A phenylalanine on a helix, one turn from an aspartate, is the most distinctive residue in this patch of the SH3-binding, glutamic acid-rich protein from Dermatophagoides farinae.

Target sequence: MVVKVFISGISASKEVKKHQLRAQFLLDSYKIKYELIDIADPLLESQKEIMLQAAKRRNESMPPQPPQFFNDDQYCGDYEDLENANDNDQLFQFLKLEEDITIENGDGDENDLFNPTGETATKGNLVHF

The binder is a 63-residue minibinder with two helices, and at the outset it has no reliably predicted position on the target.

Starting sequence: SADELEEYREDYQESYFDQQMEEMLKGYSPGEAARLRKARAEGKAERKELRRKRRAERRAAAQ

Structure prediction before any mutation:
Amino acid sequence: MVVKVFISGISASKEVKKHQLRAQFLLDSYKIKYELIDIADPLLESQKEIMLQAAKRRNESMPPQPPQFFNDDQYCGDYEDLENANDNDQLFQFLKLEEDITIENGDGDENDLFNPTGETATKGNLVHF
Amino acid sequence: SADELEEYREDYQESYFDQQMEEMLKGYSPGEAARLRKARAEGKAERKELRRKRRAERRAAAQ
């Protein structure tokens, strides 16, 4: 298994460059192994097409925006998804790096934000449901 | 060779991101900056080896 980060190299917009740099910082700080795939490299056109077919579009009139994250050939998400996962301490789950780990005790890592008591992280009254 | 040009381009890409990283690290403490530089250097080395393995596999398959 290898995490793949699809980037647009030197030609990327300022905002995309900042996102790509931030993503690399996060992965490096957790010592996560990953491969960089530059979609502007003509030798990588087949991999670019895989990203274009699988990745989500936040704006239907635009192609998927780098950076995009895969684990081998499985789509993980885009930059906003990465940051949300990191903010929720779920970065490894987001990158599917816990595939070999089963739930061992039933306190529910997949539901650690929910409990019968409703003590999960909330944002206002909507979460009381 | 084509492999040498590909490796040069990939190394240049990594170096470009290193320059941007140094600007960002100005906002970190010296200890955190050193930790992040070390993590970055290790990740770069790993990615370089992965790219070389992929190229070698492509050459072998093309024989």
């Amino acid at each position: 298994m290898v995490v793949k980060v699809f980037i647009s190299g030197i030609s990327a917009s300022k905002e995309v460059k900042k996102h790509q740099l931030r993503a690399q910082f996060l992965l490096d700080s957790y010592k996560i192994k990953y491969e960089l795939i530059d979609i502007a490299d003509p030798l990588l056109e087949s991999q670019k097409e895989i990203m274009l077919q699988a990745a989500k579009r936040r704006n239907e009139s635009m192609p998927p925006q780098p950076p995009q994250f895969f684990n081998d050939d499985q789509y993980c998400g885009d930059y906003e998804d990465l940051e949300n996962a990191n903010d929720n301490d779920q970065l490894f789950q987001f990158l599917k790096l816990e595939e070999d780990i089963t739930i061992e005790n039933g306190d529910g890592d997949e539901n650690d934000l929910f409990n019968p008591t409703g003590e999960t992280a909330t944002k206002g009254n909507l979460v009381h449901f | 060779s084509a492999d040498e040009l590909e490796e040069y381009r990939e190394d240049y890409q990594e170096s470009y991101f290193d320059q941007q990283m140094e600007e960002m690290l100005k906002g970190y403490s010296p200890g955190e900056a050193a930790r992040l530089r070390k993590a970055r250097a290790e990740g770069k080395a790993e990615r370089k080896e992965l790219r070389r393995k992929r190229r070698a596999e492509r050459r072998a398959a093309a024989q």

All structures and outcomes here come from computation, not from experiment. Each mutant is made from, and compared with, the best design so far, which I call the parent sequence.

## E14I and R47M

The first mutant swaps a charged residue on each binder helix for a hydrophobic one. Neither old residue has contacts we can trust. In terms of binding the target, the pair presumably leaves the binder on par with the parent sequence, so neither is kept. M47 lies against target V2, K33, Y34 and E35, while I14 finds no consistent partner.

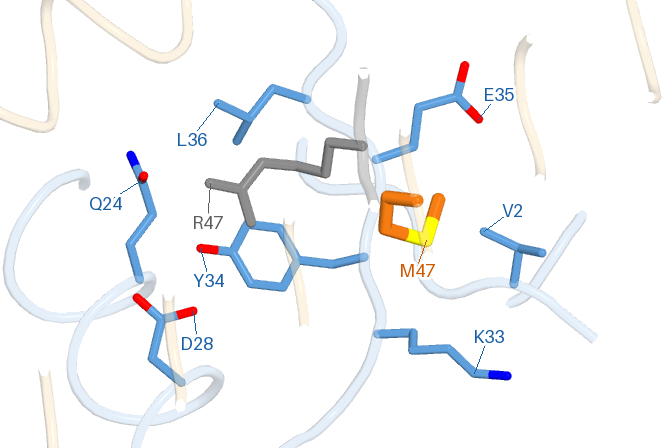
R47M near target V2, K33, Y34 and E35, with the old side chain in gray, the new one in orange and target residues in blue. Here and below, any dashes link polar atoms that lie close in one sampled model; a bond that most other predictions lack is treated as absent in the text.

## L36F

Binder L36, on helix 2 and likewise without dependable contacts, becomes phenylalanine. Carrying L36F, the design is probably a stronger binder than the parent sequence, and the mutation is carried forward. The ring rests against target F25 and D28. A broad hydrophobic face beside the target's own ring plausibly gives helix 2 somewhere to settle.

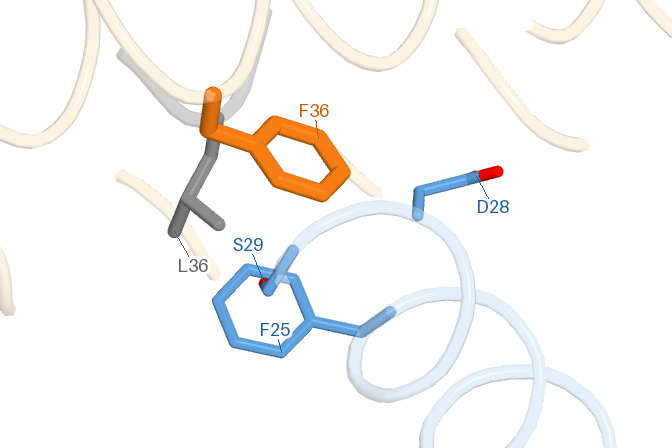
L36F beside target F25, D28 and S29.

## E6K

This mutation reverses a charge early in binder helix 1, where E6 leans on target L43. If E6K goes ahead, the parent sequence is expected to be the better binder. Lysine still reaches L43, and binder Y12 picks up target I10, so the contacts don't explain the loss. E6 stays.

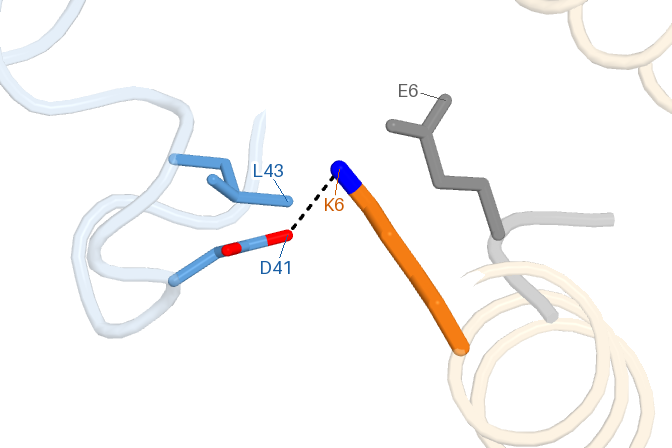
E6K with target D41 and L43.

## R47F

R47 on binder helix 2 forms a salt bridge with target D28 and both touches and hydrogen-bonds to Y34. For target binding, R47F presumably makes the design far inferior to the parent sequence. The mutant can no longer be placed with confidence. A phenyl ring has neither charge nor hydrogen-bond donors, so the likely cost is the polar link to both a target helix and a target strand.

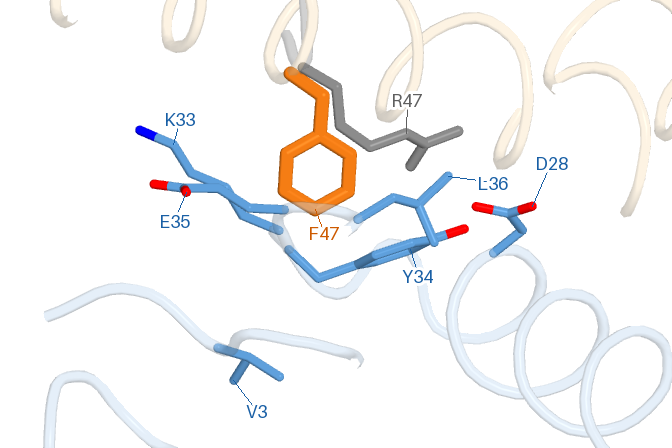
R47F laid onto the earlier design's pose, with target D28, Y34 and L36.

## L25I

L25 on binder helix 1 only grazes target F25. With isoleucine there, the design probably binds no differently from the parent sequence, and L25 is retained. I25 sits more fully against F25, but binder E6 loses target L43 and binder F17 loses target I7. The gain and the losses may simply cancel.

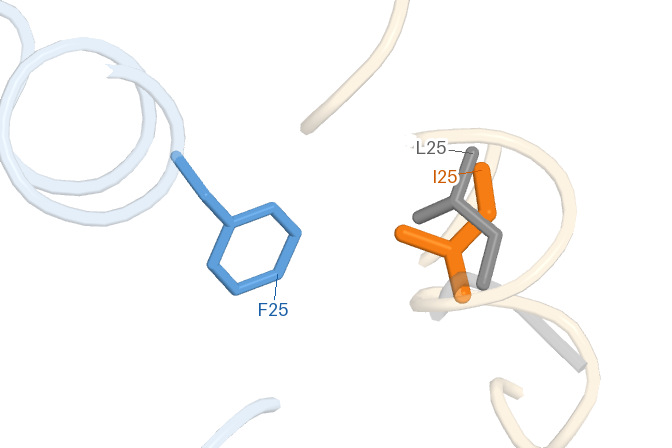
L25I next to target F25, with the old binder laid onto the new pose.

## E10Y and Q13I

Two residues on binder helix 1 change together: E10, which has no stable contact, and Q13, which hydrogen-bonds to target D38. With both mutations in, the parent sequence is predicted to be outperformed, and the double mutant replaces it.

The binder shifts. Y10 lies on target L36 and hydrogen-bonds to its backbone, while I13 meets target I7 and D38. Binder R9 gains a salt bridge to D41, Y16 reaches G9 and R40 hydrogen-bonds to Q24, although binder E6, M21 and Y28 lose contacts. Tyrosine seems suited to a strand, offering a ring for side chains and a hydroxyl for backbone, but this mutant alone can't assign the credit.

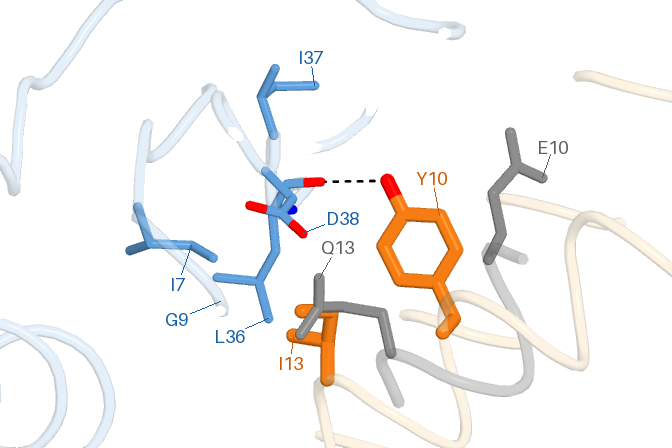
E10Y and Q13I with target I7, L36, I37 and D38.

## F17L

F17 on binder helix 1 spans target I7, Q20 and Q24. As a binder, the leucine version is presumably inferior to the parent sequence. L17 only skims target I7, L21, Q24 and L36, which suggests that hydrophobicity is not enough here and the ring's bulk is needed to fill the space.

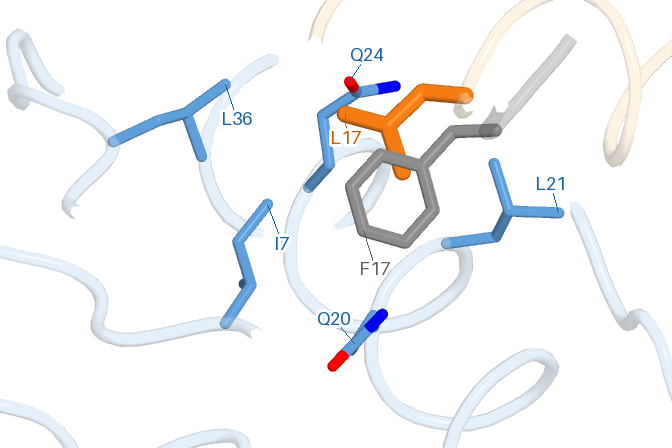
F17L among target I7, Q20, L21, Q24 and L36.

## F36L

Binder F36, now touching target F25 and F129, goes back to leucine. Carrying F36L, the design probably binds about as well as the parent sequence, which keeps F36. The leucine contacts target F25 and S29 in a shifted pose, where binder R9 trades its salt bridge from D41 to D38 and Y10 loses its backbone hydrogen bond. The ring's earlier advantage apparently depends on the rest of the interface.

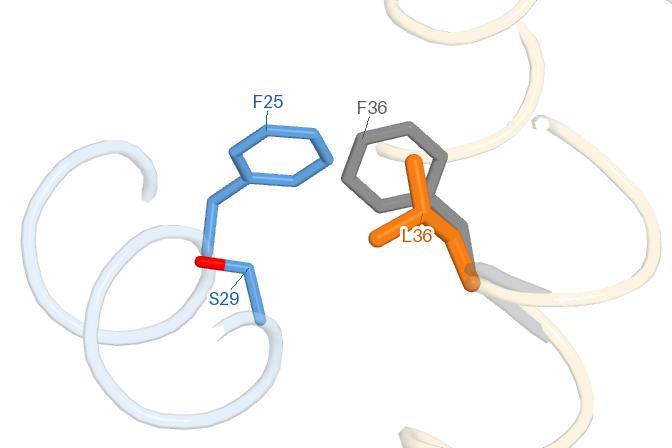
F36L with target F25 and S29, the old binder laid onto the new pose.

## M21Y

M21 on binder helix 1 nestles against target L21 and F25. If it becomes tyrosine, the parent sequence is expected to remain the better binder. Y21 touches the same residues, and binder R9 adds contact with target D41. A flexible methionine may fit this hydrophobic patch better than a rigid ring, though the contacts show no clear cause.

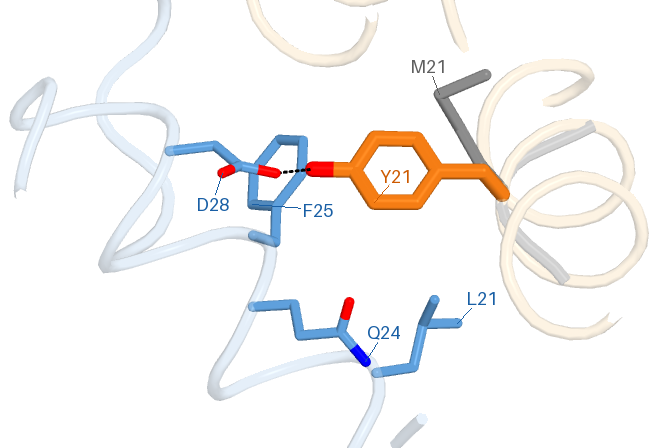
M21Y near target L21 and F25, the old binder laid onto the new pose.

## E14Y and R47K

Binder E14, which just brushes target Q24 and L36, becomes tyrosine. Binder R47, which pairs with target D28, hydrogen-bonds to Y34 and lies along Y34 and L36, becomes lysine. In binding terms, the combination presumably falls below the parent sequence.

Y14 contacts target L36. K47 still touches Y34 but makes neither polar interaction, and binder R54 loses target E35. New contacts from binder M21, F36 and R40 don't compensate. Lysine may be unable to bridge what arginine's broad guanidinium does, but either mutation could be responsible.

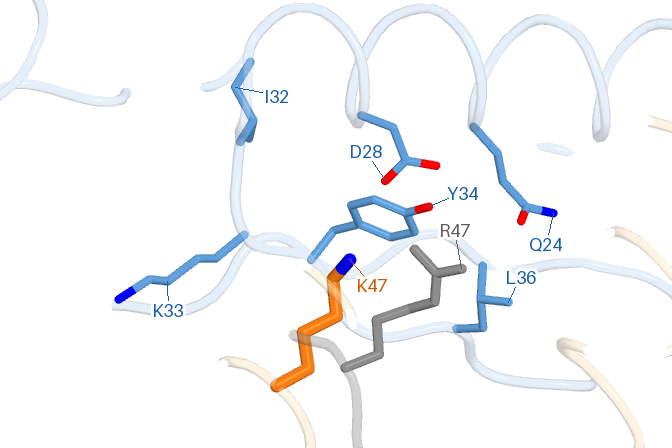
R47K with target D28, Y34 and L36.

## I13Q

Binder I13, resting on target I7 and D38, returns to glutamine. With I13Q, the design is probably a stronger binder than the parent sequence, and it becomes the new parent.

Q13 keeps I7 and hydrogen-bonds to target Q24, which isoleucine's side chain cannot do. The pose moves again: binder E6 regains target L43, while R9's salt bridge to D41 and Y10's bond to the L36 backbone go. This design differs from the L36F mutant only by E10Y, so the tyrosine now earns credit of its own.

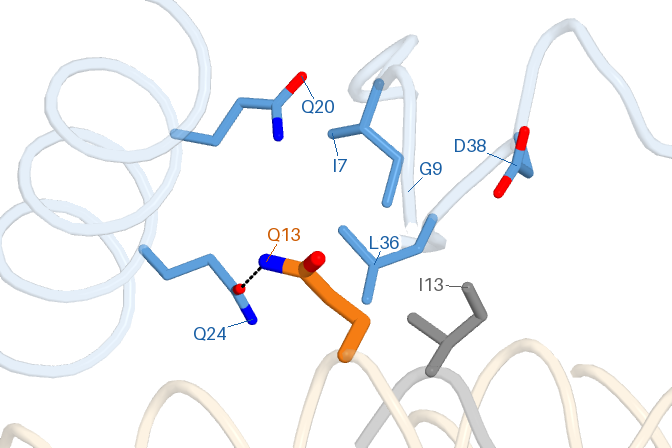
I13Q with target I7, Q24 and D38.

## Q13E

The same binder glutamine, touching target I7 and bonded to Q24, now becomes glutamate. If Q13E goes ahead, the parent sequence is predicted to be outperformed, so it is adopted.

E13 sits against target D38, a pairing of like charges that would normally be unfavorable. Binder A2 gains target L43 and E6 gains D41, while binder E14, Y16 and R54 lose contacts with Q24, K17 and L44, respectively. Closer seating of the start of helix 1 may help, but the contacts don't really account for the result.

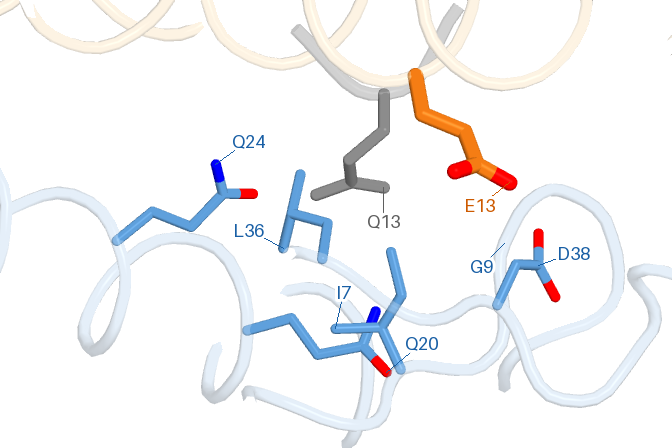
Q13E with target I7, Q24 and D38.

## E14L

Binder E14 makes only glancing contact with target Q24 and L36. In terms of binding, leucine here presumably makes the design far inferior to the parent sequence.

L14 itself hardly reaches target L36. Binder Y10 loses target I37 and its hydrogen bond to the D38 backbone, and R9 loses packing against D38, although binder E13 and Y16 find new contacts. The damage looks indirect, perhaps through how helix 1 sits once an interface has formed.

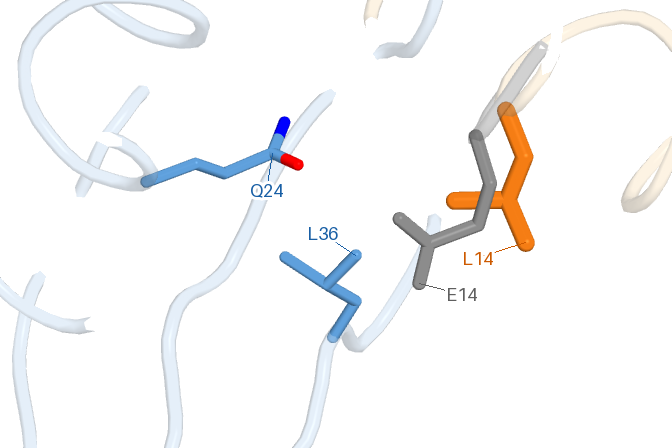
E14L beside target Q24 and L36.

## R35K

R35 on binder helix 2 has no lasting contact with the target. Carrying R35K, the design is probably no different a binder from the parent sequence, so R35 stays. Lysine finds no partner either, as you might expect of a charge-preserving swap outside the interface.

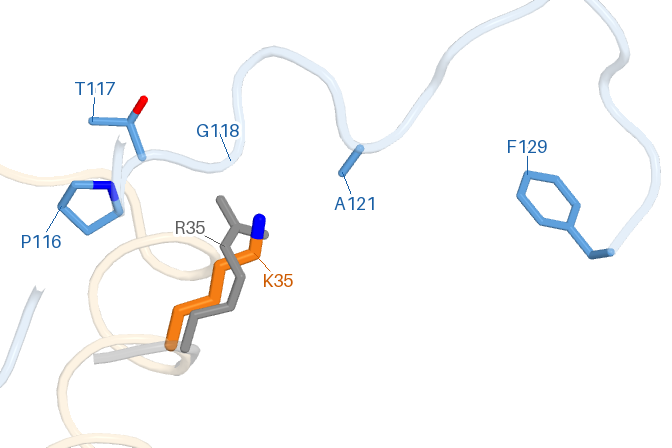
R35K with target P116, T117, G118, A121 and F129.

## E14K and L50I

This mutant reverses the charge of binder E14, at the fringe of target Q24 and L36, and puts isoleucine in place of binder L50, which rests on target E35. With both changes, the parent sequence is expected to be the better binder by far. No trustworthy pose remains. E14L makes position 14 a suspect, but beta-branched isoleucine is also less comfortable in a helix, and the effects can't be separated.

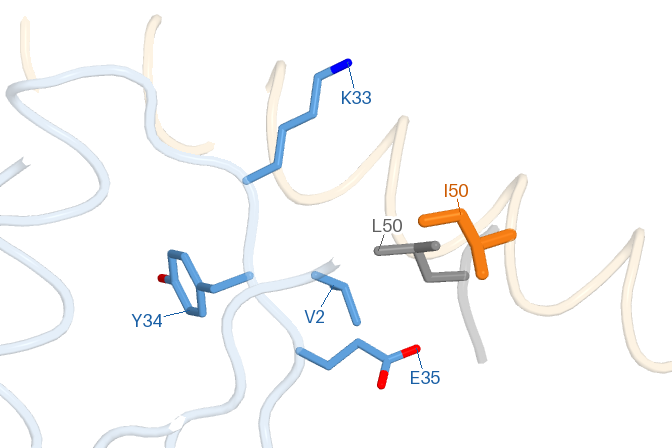
L50I with target V2, K33, Y34 and E35.

## F36N

Binder F36 currently covers target F25, D28 and S29. For binding, asparagine here is presumably inferior to the parent sequence's ring. N36 holds on to F25 alone, and binder E13 loses its packing against target D38. Since leucine can stand in for phenylalanine in one background, the trouble is likely a side chain that is both small and polar.

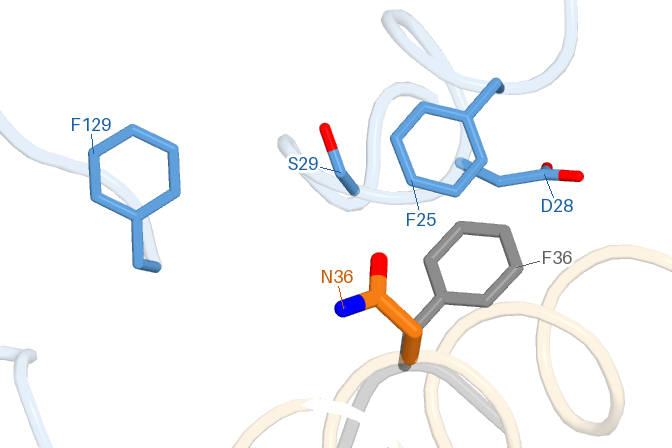
F36N with target F25, D28, S29 and F129.

## E32R

E32 on binder helix 2 has no regular partner on the target. With arginine there, the design is probably a much weaker binder than the parent sequence. R32 reaches target L113 and the pose shifts, taking binder Y10 off I37 and D41 and costing E6 its packing against D41. The charge reversal may favor a placement that sacrifices the grip of helix 1.

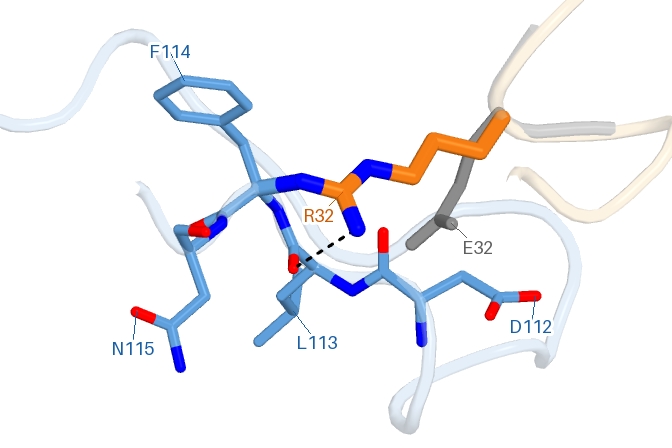
E32R near target D112, L113, F114 and N115, the old binder laid onto the new pose.

## L50F

Binder L50, lying against target E35, is enlarged to phenylalanine. If L50F goes ahead, the parent sequence is predicted to bind better. F50 spreads over target V2, K33, Y34 and E35, and binder R54 gains target L44. The wider contact doesn't explain the loss, though a large ring may be a poor match for this partly charged surface.

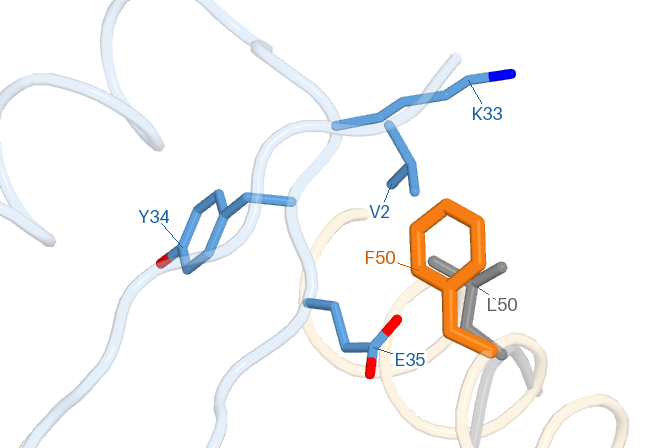
L50F with target V2, K33, Y34 and E35.

## What this target wants

The best design overall is the Q13E mutant, which carries E10Y, Q13E and L36F relative to the start. It has a confidently modelled interface and is predicted to bind far better than the starting design.

Final sequence: SADELEEYRYDYEESYFDQQMEEMLKGYSPGEAARFRKARAEGKAERKELRRKRRAERRAAAQ

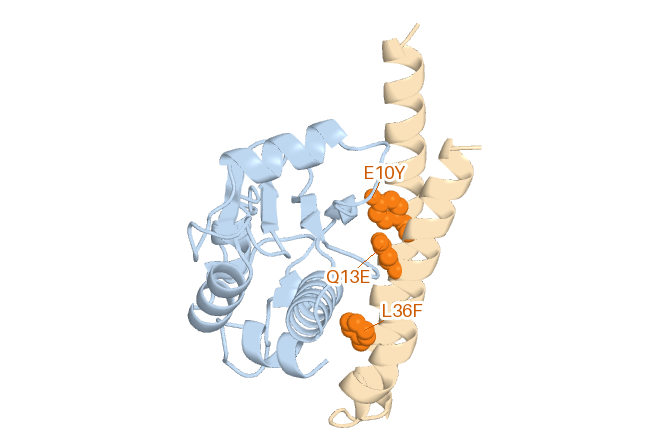
The final complex, with the target in pale blue, the binder in pale orange and the side chains that differ from the start as orange spheres.

The predictions favor hydrophobic cover for the target helix around L21 and F25. Binder F17 does better as a ring than as leucine, and position 36 wants a sizeable hydrophobic residue, with phenylalanine the most dependable choice. Binder Y16, Q20 and Y28 complete that cover.

Along target residues 34 to 41, they favor side chains that combine packing with polar bonds. Binder Y10 lies across L36, I37, D38 and D41, hydrogen-bonding to D41 and the D38 backbone. Binder R47 links target Y34 to D28, and binder R9, R40 and R54 form salt bridges with D38, D28 and E35, respectively, though those three arginines are never mutated.

They also favor glutamate at binder positions 6, 13, 14 and 32, even though the contacts give little reason to expect it. The changes to avoid are positive charge at 6 or 32, leucine at 14 or 17, a small polar residue at 36, and aromatic rings at 21, 47 or 50, even where the ring touches more of the target.